The target was the ribonuclease VapC from Planctomycetota, or a domain of it, with the sequence: MAIVIDASATLSWLFGEDDPGEWIENHLQAGRLIAPSLWQLEVAHAVLKKERQRHLTRQQADSFLGLLDALPIEIVPPPLRTLQQIAVVARPHQLSAYDATYLDLVIRRQAELLTLDQNLRDAARRLGIPLIEKST

The starting design was a 64-residue minibinder with the sequence: MTREEAVIKKEKVELLMIIVERHQREERESGNEKYLEYYDRAMKLLKFLREYYEREIREIDERR

Modelled complex:
Amino acid sequence: MAIVIDASATLSWLFGEDDPGEWIENHLQAGRLIAPSLWQLEVAHAVLKKERQRHLTRQQADSFLGLLDALPIEIVPPPLRTLQQIAVVARPHQLSAYDATYLDLVIRRQAELLTLDQNLRDAARRLGIPLIEKST
Amino acid sequence: MTREEAVIKKEKVELLMIIVERHQREERESGNEKYLEYYDRAMKLLKFLREYYEREIREIDERR
């Protein structure tokens, strides 16, 4: 069964300070991770933001972008959707269109969801979608 | 994954390991340890990814 990972989980693993994402790393190693192409934009944006804020040098940011590119995550292209079809997924859960993209992929692939975003987690629970939880 | 794709991925990982090791060394030598935790975490994953792609290549070769 595939696991959809979002940017929140990815960035927590990479840059998390209070909760080191070791448990997320176990799922990175399982080799069954998928993400929408939106994930690429979100993680690149976060790294470039740290560079713009001078938290990372250009060379450091390039290194982290390279690491993210090397992750064994299958990027799933978006399906053809009308704008109204996107809204149908988002409105019942009060999700952004961006979060709805993740939820739509989970449903289409009958996947589990790995996210730290509370809005996505709440929507998944309402729909009975399996959430990846921190294991002990 | 094709054998060619796995080889390309492995080579990229090995290059990134060299670059991250340089960052680690430079921070230790300067006494600035601000990013060492992130580089340590990155290096751990890169070592795993090298092994992952090595295994993929080996498994492809063994299917003959």

The site on the target was mostly helical, with a nonpolar surface formed by Trp13, Leu14, Phe15, Phe64, Leu67 and Leu71 and polar groups from Glu25, Gln60, Ser63 and Asp69. The binder's first helix lay along target residues Gln59 to Asp69, its connecting loop met target His55, and its second helix covered the nonpolar surface. All structures and binding outcomes described here were computed, not measured. Each trial edited the best design so far, called the reference, and was compared with it.

## Trial 1: Leu49 to Phe

After the edit of binder Leu49 to Phe, binding was predicted to be looser. The leucine, on the second helix, had rested against target Ala70 and Pro72. The variant could not be placed reliably on the target, perhaps because the ring was too bulky there.

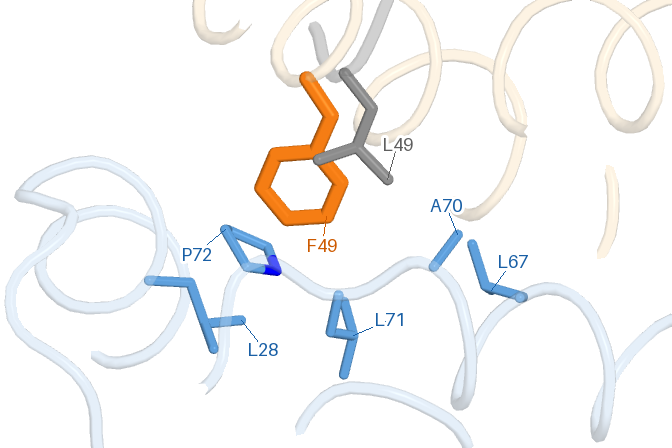
Binder Leu49 (gray) to Phe (orange), with target residues in blue, including Ala70, Leu71 and Pro72. The close-ups each come from a single predicted structure, whose polar contacts are dashed; some don't hold up in repeat predictions, and the text doesn't count them.

## Trial 2: Lys12 to Glu

Changing binder Lys12 to Glu seemed to leave the predicted affinity intact, and the reference was retained. This first-helix lysine had only grazed target Asp69, and the glutamate found no lasting partner, which may explain why charge reversal was tolerated. Binder His23 lost its hydrogen bond to target Ser63, and binder Tyr35 its packing on target His55, at no evident cost.

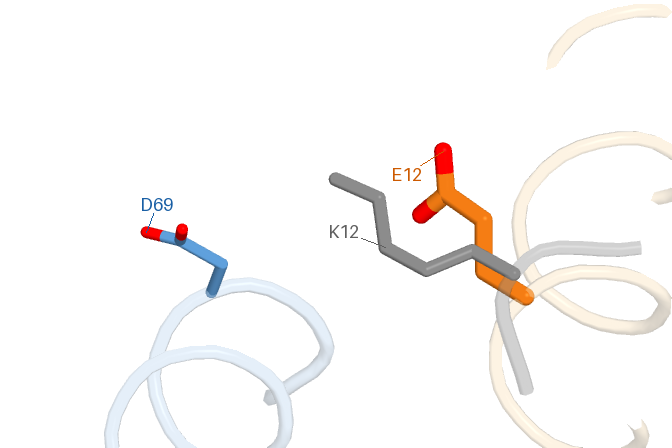
Binder Lys12 to Glu, with target Asp69.

## Trial 3: Leu16 to Met and Tyr53 to Ile

According to the prediction, the binder with Leu16 to Met and Tyr53 to Ile bound worse than the reference. Leu16 had lain against target Gly66, while Tyr53 had hydrogen-bonded to the backbone of target Ala70. An isoleucine side chain cannot make that bond, but no dependable complex emerged, and the two effects could not be separated.

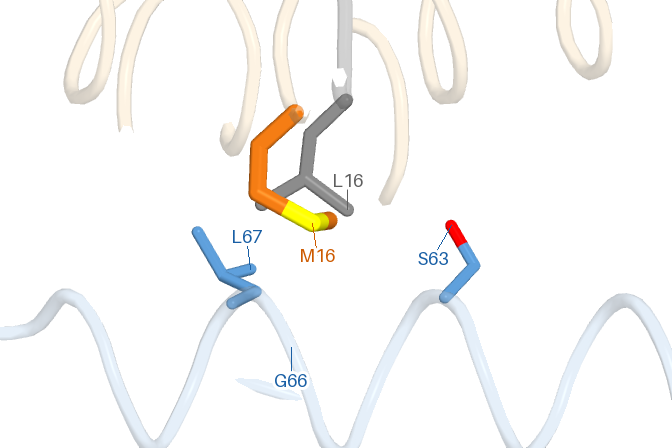
Binder Leu16 to Met, with target Ser63, Gly66 and Leu67.

## Trial 4: Arg41 to Ser

After Arg41 to Ser, the binder was expected to bind far more tightly, and this variant became the reference. From the second helix, the arginine had hydrogen-bonded to the backbone of target Trp13 and Leu14. Serine bonded instead to the backbone of target Leu14 and Gly16 and sat against Phe15.

Binder Leu45, Phe48 and Lys12 also gained packing against target Leu14, Trp13 and Gly66, respectively. A short hydroxyl side chain probably satisfied the target backbone while letting neighbouring nonpolar residues settle closer.

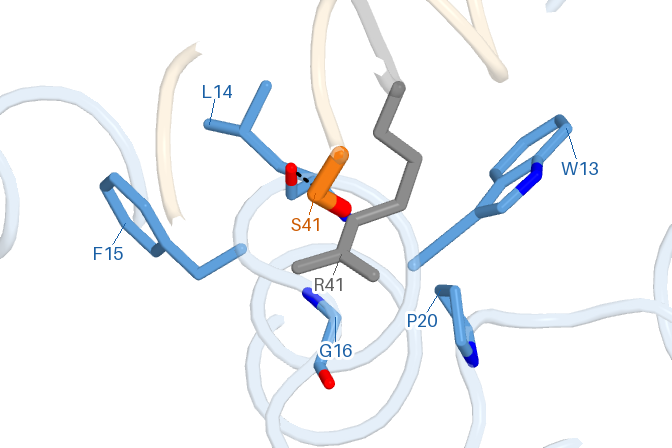
Binder Arg41 to Ser, with target Trp13, Leu14, Phe15 and Gly16.

## Trial 5: Tyr53 to Ala

The binder edit Tyr53 to Ala appeared to diminish the computed affinity greatly. In the new reference, the tyrosine had both bonded to the backbone of target Ala70 and leaned on Pro72. Alanine offers neither hydroxyl nor ring, a plausible reason why the variant's placement was uncertain.

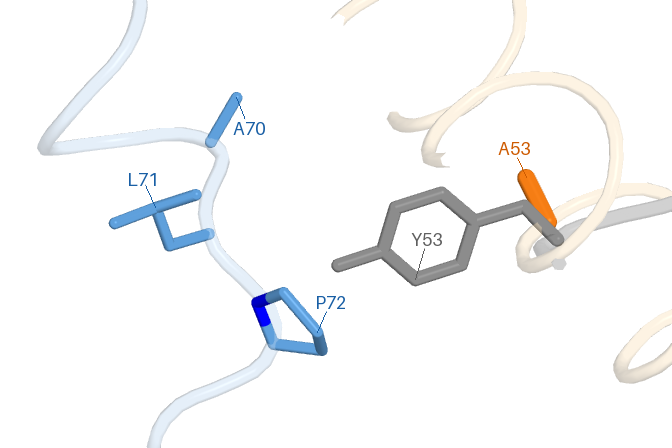
Binder Tyr53 to Ala, with target Ala70, Leu71 and Pro72.

## Trial 6: Ala42 to Met

The binder carrying Ala42 to Met was predicted to bind less well than the reference. The alanine had touched target Phe64 from the second helix, and methionine also reached Gln60 and Ser63. Binder Phe48 and Tyr52 gained packing, but binder Lys12 lost its contact with target Gly66 and its salt bridge to Asp69, and binder His23 lost its bond to target Ser63. The longer side chain may have shifted the binder out of register.

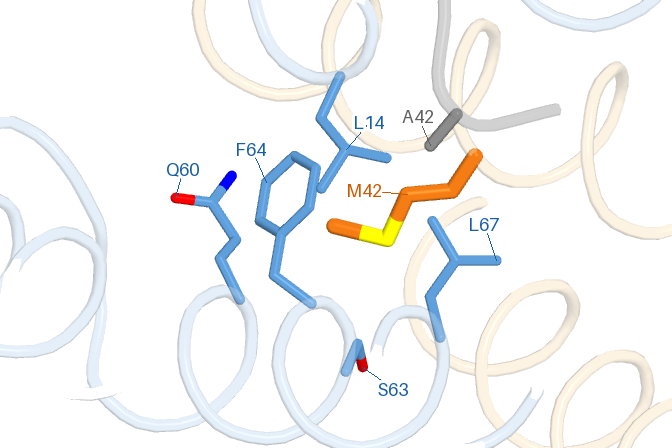
Binder Ala42 to Met, with target Gln60, Ser63 and Phe64.

## Trial 7: Tyr38 to Phe

With binder Tyr38 changed to Phe, the modelled binding was looser. The tyrosine, early in the second helix, had nestled among target Phe15, Leu56 and Phe64 and hydrogen-bonded to Lys50. Phenylalanine lost that bond and lay against target Gln60 and Phe64, while binder His23 and Tyr35 also gave up hydrogen bonds. The hydroxyl probably helped to hold the ring in position.

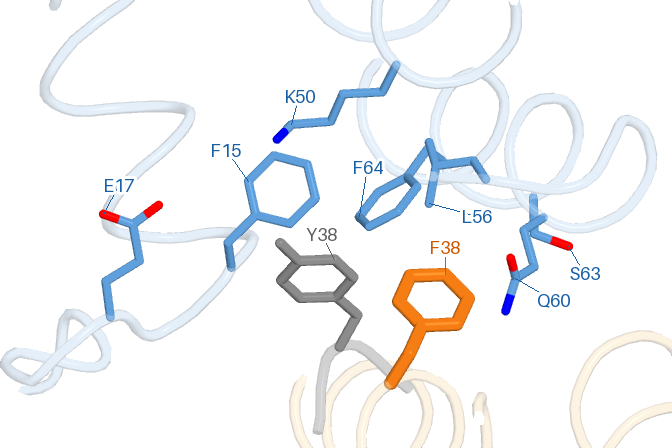
Binder Tyr38 to Phe, with target Phe15, Lys50, Leu56, Gln60 and Phe64.

## Trial 8: Lys9 to Asp and Leu46 to Phe

Together, the binder edits Lys9 to Asp and Leu46 to Phe seemed to reduce the predicted affinity sharply. Lys9 had bonded to the backbone of target Asp69, and Leu46 had met target Leu67. The variant had no well-defined binding position. Repulsion between the aspartates or crowding by the ring could have contributed, but neither edit was tested alone.

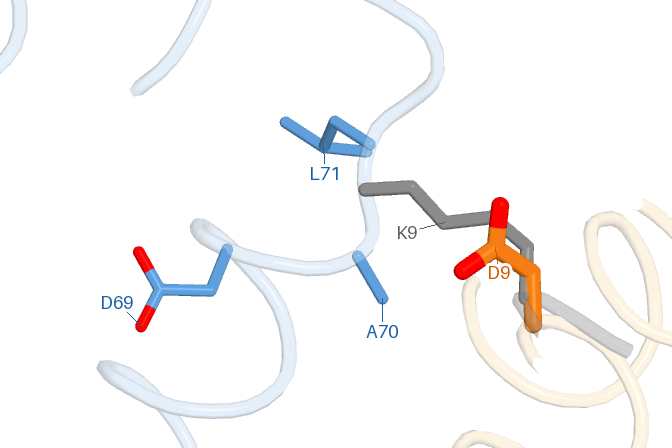
Binder Lys9 to Asp, with target Asp69, Ala70 and Leu71.

## Trial 9: Phe48 to Lys

According to the prediction, the binder with Phe48 to Lys bound far worse than the reference. The ring had covered target Trp13, Glu25 and Leu28. Although lysine might in principle pair with that glutamate, no credible complex was found, suggesting that this patch needed nonpolar cover more than a complementary charge.

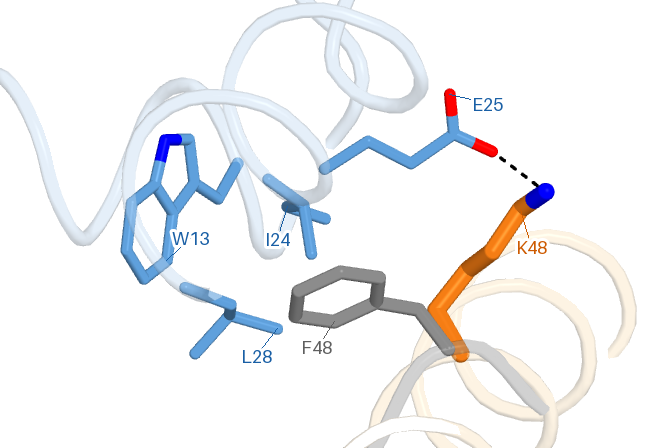
Binder Phe48 to Lys, with target Trp13, Glu25 and Leu28.

## Trial 10: Tyr39 to Phe and Leu49 to Lys

After Tyr39 to Phe and Leu49 to Lys, the binder was expected to bind much more loosely. Tyr39 had packed against target Gln60 and hydrogen-bonded to it, while Leu49 had contacted target Leu71 and Pro72. The variant could not be positioned with confidence. A charge against those nonpolar residues was a possible cause, though this trial alone could not distinguish the edits.

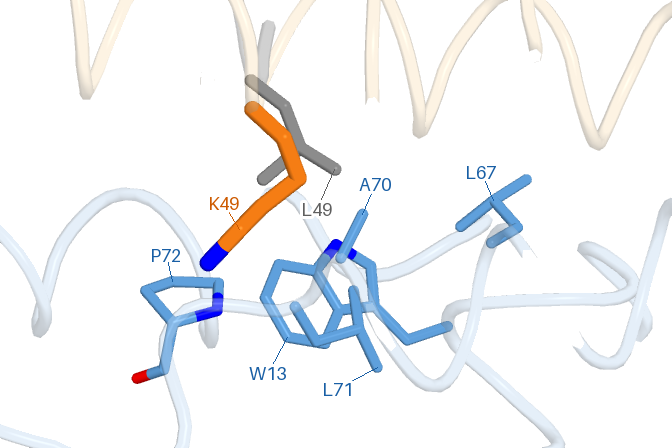
Binder Leu49 to Lys, with the variant laid onto the earlier design's pose beside target Leu67, Leu71 and Pro72.

## Trial 11: Lys34 to Leu and Tyr35 to Trp

Editing Lys34 to Leu and Tyr35 to Trp in the binder's loop appeared to lower the computed affinity. Lys34 had only brushed target Arg54, and leucine made no stable contact. Tyr35 had bonded to the backbone of target Arg54 and His55, whereas tryptophan lay against Leu56, Gln60 and Phe64. Despite new packing elsewhere, binder Ser41 lost its bonds to the target backbone, which suggested a disturbance extending beyond the loop.

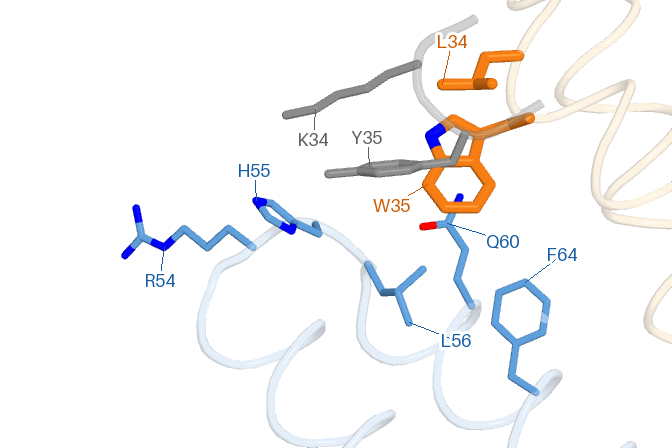
Binder Tyr35 to Trp and Lys34 to Leu, with target Arg54, His55, Leu56, Gln60 and Phe64.

## Trial 12: Tyr35 to Phe and Leu45 to Pro

The binder combining Tyr35 to Phe and Leu45 to Pro was predicted to bind far less well than the reference. Tyr35 lost its hydrogen-bonding hydroxyl, and Leu45 had occupied the middle of the nonpolar surface, among target Trp13, Leu14, Leu67 and Leu71. No trustworthy arrangement emerged. Proline could have both removed that packing and distorted the second helix, although its share of the loss was not isolated.

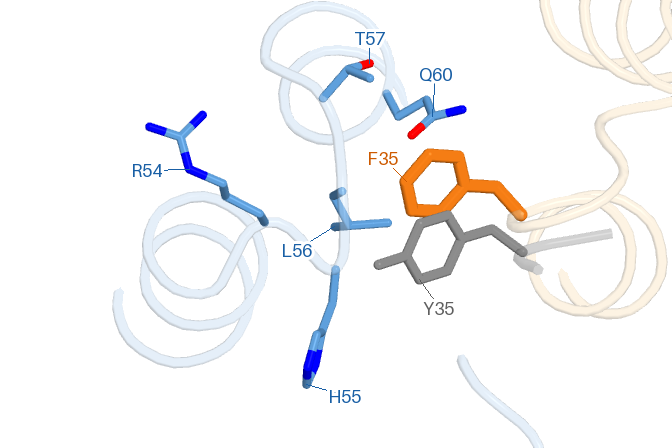
Binder Tyr35 to Phe, with target Arg54, His55 and Leu56.

## Trial 13: Leu45 to Met and Phe48 to Tyr

Following the binder edits Leu45 to Met and Phe48 to Tyr, the modelled binding was much weaker. Both original residues had touched target Trp13 and its nonpolar surroundings, and the variant's position was unresolved. Since both edits were conservative, this surface may have been sensitive to methionine's different shape, the added hydroxyl, or both.

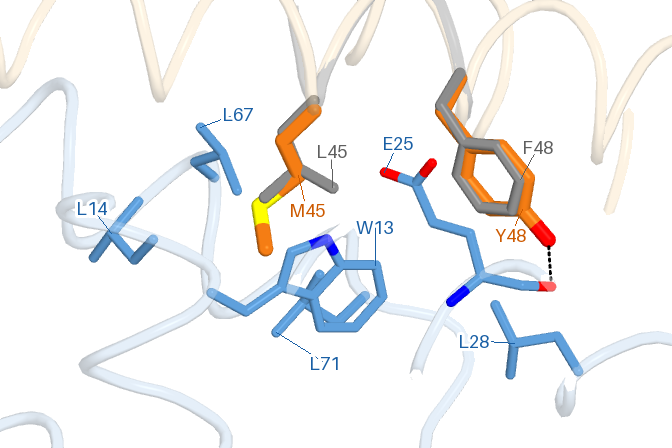
Binder Leu45 to Met and Phe48 to Tyr, with target Trp13, Leu14, Leu28, Leu67 and Leu71.

## Trial 14: Leu16 to Gln and Glu27 to Arg

Leu16 to Gln and Glu27 to Arg, both on the binder's first helix, seemed to diminish the predicted affinity greatly. Glutamine kept the leucine's contact with target Gly66, but arginine scarcely reached target Gln60, to which the glutamate had hydrogen-bonded. Binder Lys9 gained a bond to the backbone of target Leu71, while binder Lys12 lost its salt bridge and Ser41 its bond to target Leu14. These polar losses may have mattered, but neither edit could be singled out.

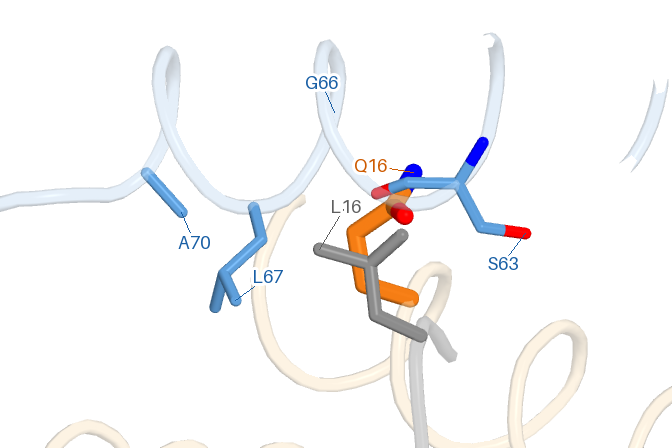
Binder Leu16 to Gln, with target Ser63, Gly66 and Leu67.

## Trial 15: Ser41 to Ile

According to the prediction, the binder with Ser41 to Ile bound worse than the reference. Serine's bonds to the backbone of target Leu14 and Gly16 gave way to packing against Phe64, and binder Leu45 lost touch with target Leu71. A branched nonpolar side chain was apparently a poor substitute beside backbone groups available for hydrogen bonding.

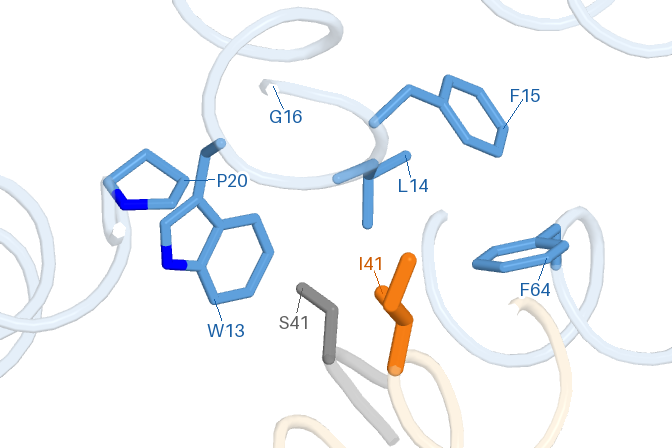
Binder Ser41 to Ile, with target Leu14, Phe15, Gly16 and Phe64.

## Trial 16: Ala42 to Lys and Leu46 to Phe

After Ala42 to Lys and Leu46 to Phe, the binder was predicted to bind far more loosely. The original residues, a helical turn apart, had faced target Phe64 and Leu67, respectively. No reliable complex was obtained, possibly because charge, added bulk or both were unsuited to that nonpolar surface.

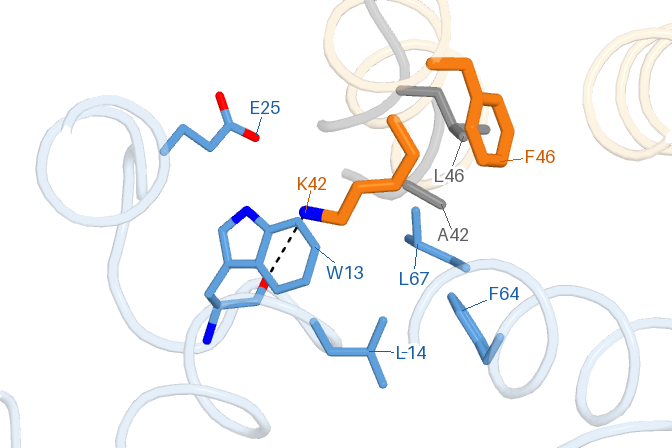
Binder Ala42 to Lys and Leu46 to Phe, with target Leu14, Phe64 and Leu67.

## Trial 17: Ala42 to Ser

The binder edit Ala42 to Ser appeared to cut the computed affinity sharply. Alanine had packed against target Phe64, whereas serine only skimmed Phe64 and Leu67. Binder Ser41 lost its bonds to the target backbone, and binder Leu45 exchanged target Trp13 for Pro20. Taken with the methionine result, this suggested that position 42 needed to be both small and nonpolar.

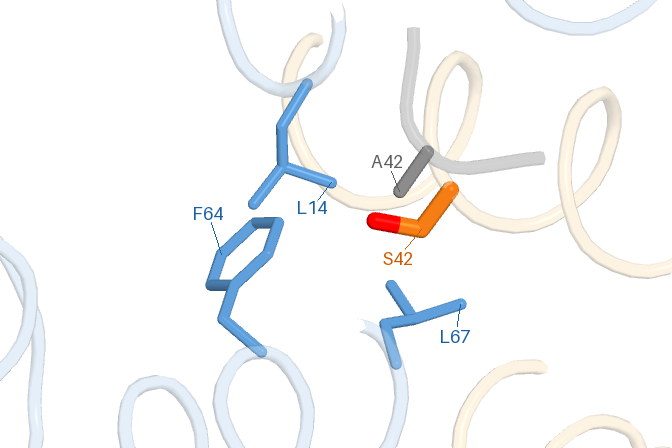
Binder Ala42 to Ser, with target Leu14, Phe64 and Leu67.

## Trial 18: Tyr39 to Phe and Leu46 to Ile

The binder with Tyr39 to Phe and Leu46 to Ile was predicted to bind far better than the reference, and it took over that role. Phe39 gave up the hydrogen bond to target Gln60 but still packed against it and now reached Phe64. Ile46 preserved the contact with target Leu67. Binder Leu16 gained packing against target Ser63 and Leu67, as did binder His23 against target Gln60, although binder Tyr35 lost its bond to target Arg54.

Closer packing across both helices may explain the gain, which could not be assigned to either edit alone. The result also made Leu49 to Lys the likelier source of the loss in trial 10.

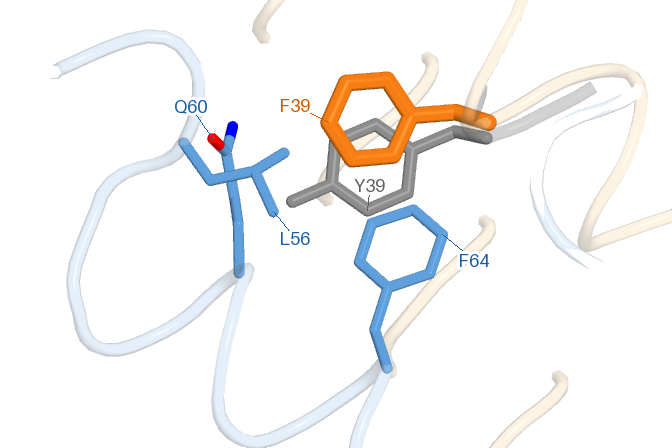
Binder Tyr39 to Phe, with target Leu56, Gln60 and Phe64.

## Trial 19: Ser41 to Trp and Phe48 to Lys

After Ser41 to Trp and Phe48 to Lys, the binder was expected to bind much more weakly. The edits removed the hydroxyl beside target Leu14 and Gly16 and the ring over target Trp13 and Leu28, and the variant could not be placed with any certainty. Because Phe48 to Lys had been highly unfavorable alone, the tryptophan's contribution remained unknown.

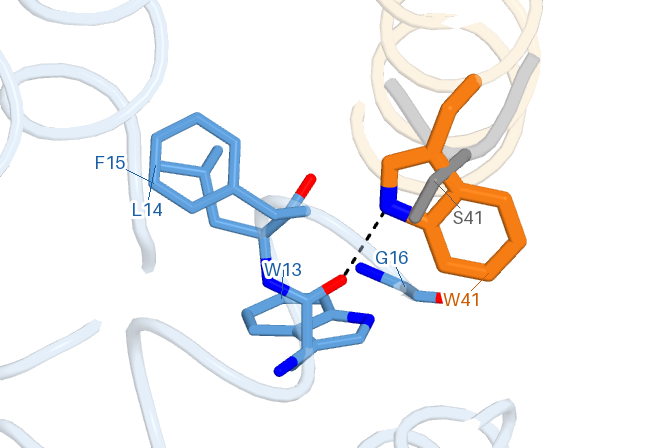
Binder Ser41 to Trp, with target Trp13, Leu14, Phe15 and Gly16.

## The design and its interface

The best design came from trial 18, carried Tyr39 to Phe, Arg41 to Ser and Leu46 to Ile, and was predicted to bind far better than the start, with a confidently modelled interface. Its sequence was: MTREEAVIKKEKVELLMIIVERHQREERESGNEKYLEYFDSAMKLIKFLREYYEREIREIDERR

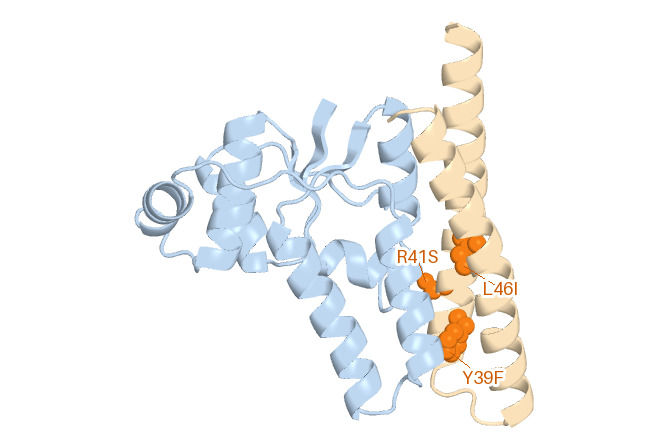
The whole final complex, with the target in pale blue, the binder in pale orange and side chains that differ from the start as orange spheres.

The predictions favored a closely fitted nonpolar face on the binder's second helix. Phe39 and a small Ala42 met target Phe64, Leu45 and Ile46 met target Leu67, Phe48 covered target Trp13 and Leu28, and Leu49 lay against target Leu71 and Pro72. Around this face, they favored well-placed binder hydroxyls: a short Ser41 for the backbone of target Leu14 and Gly16, Tyr38 for target Glu17 and Lys50, and Tyr53 for the backbone of target Ala70. Binder Lys9, Lys12, Leu16, His23 and Tyr35 supplied further contacts, though their individual importance was less clear.

The predictions disfavored bulk or polarity at binder position 42, arginine or isoleucine at 41, lysine at 48, a ring or probably a charge at 49, and loss of the tyrosines at 38 and 53. They rewarded side chains that fitted the local surface while preserving contacts across both helices.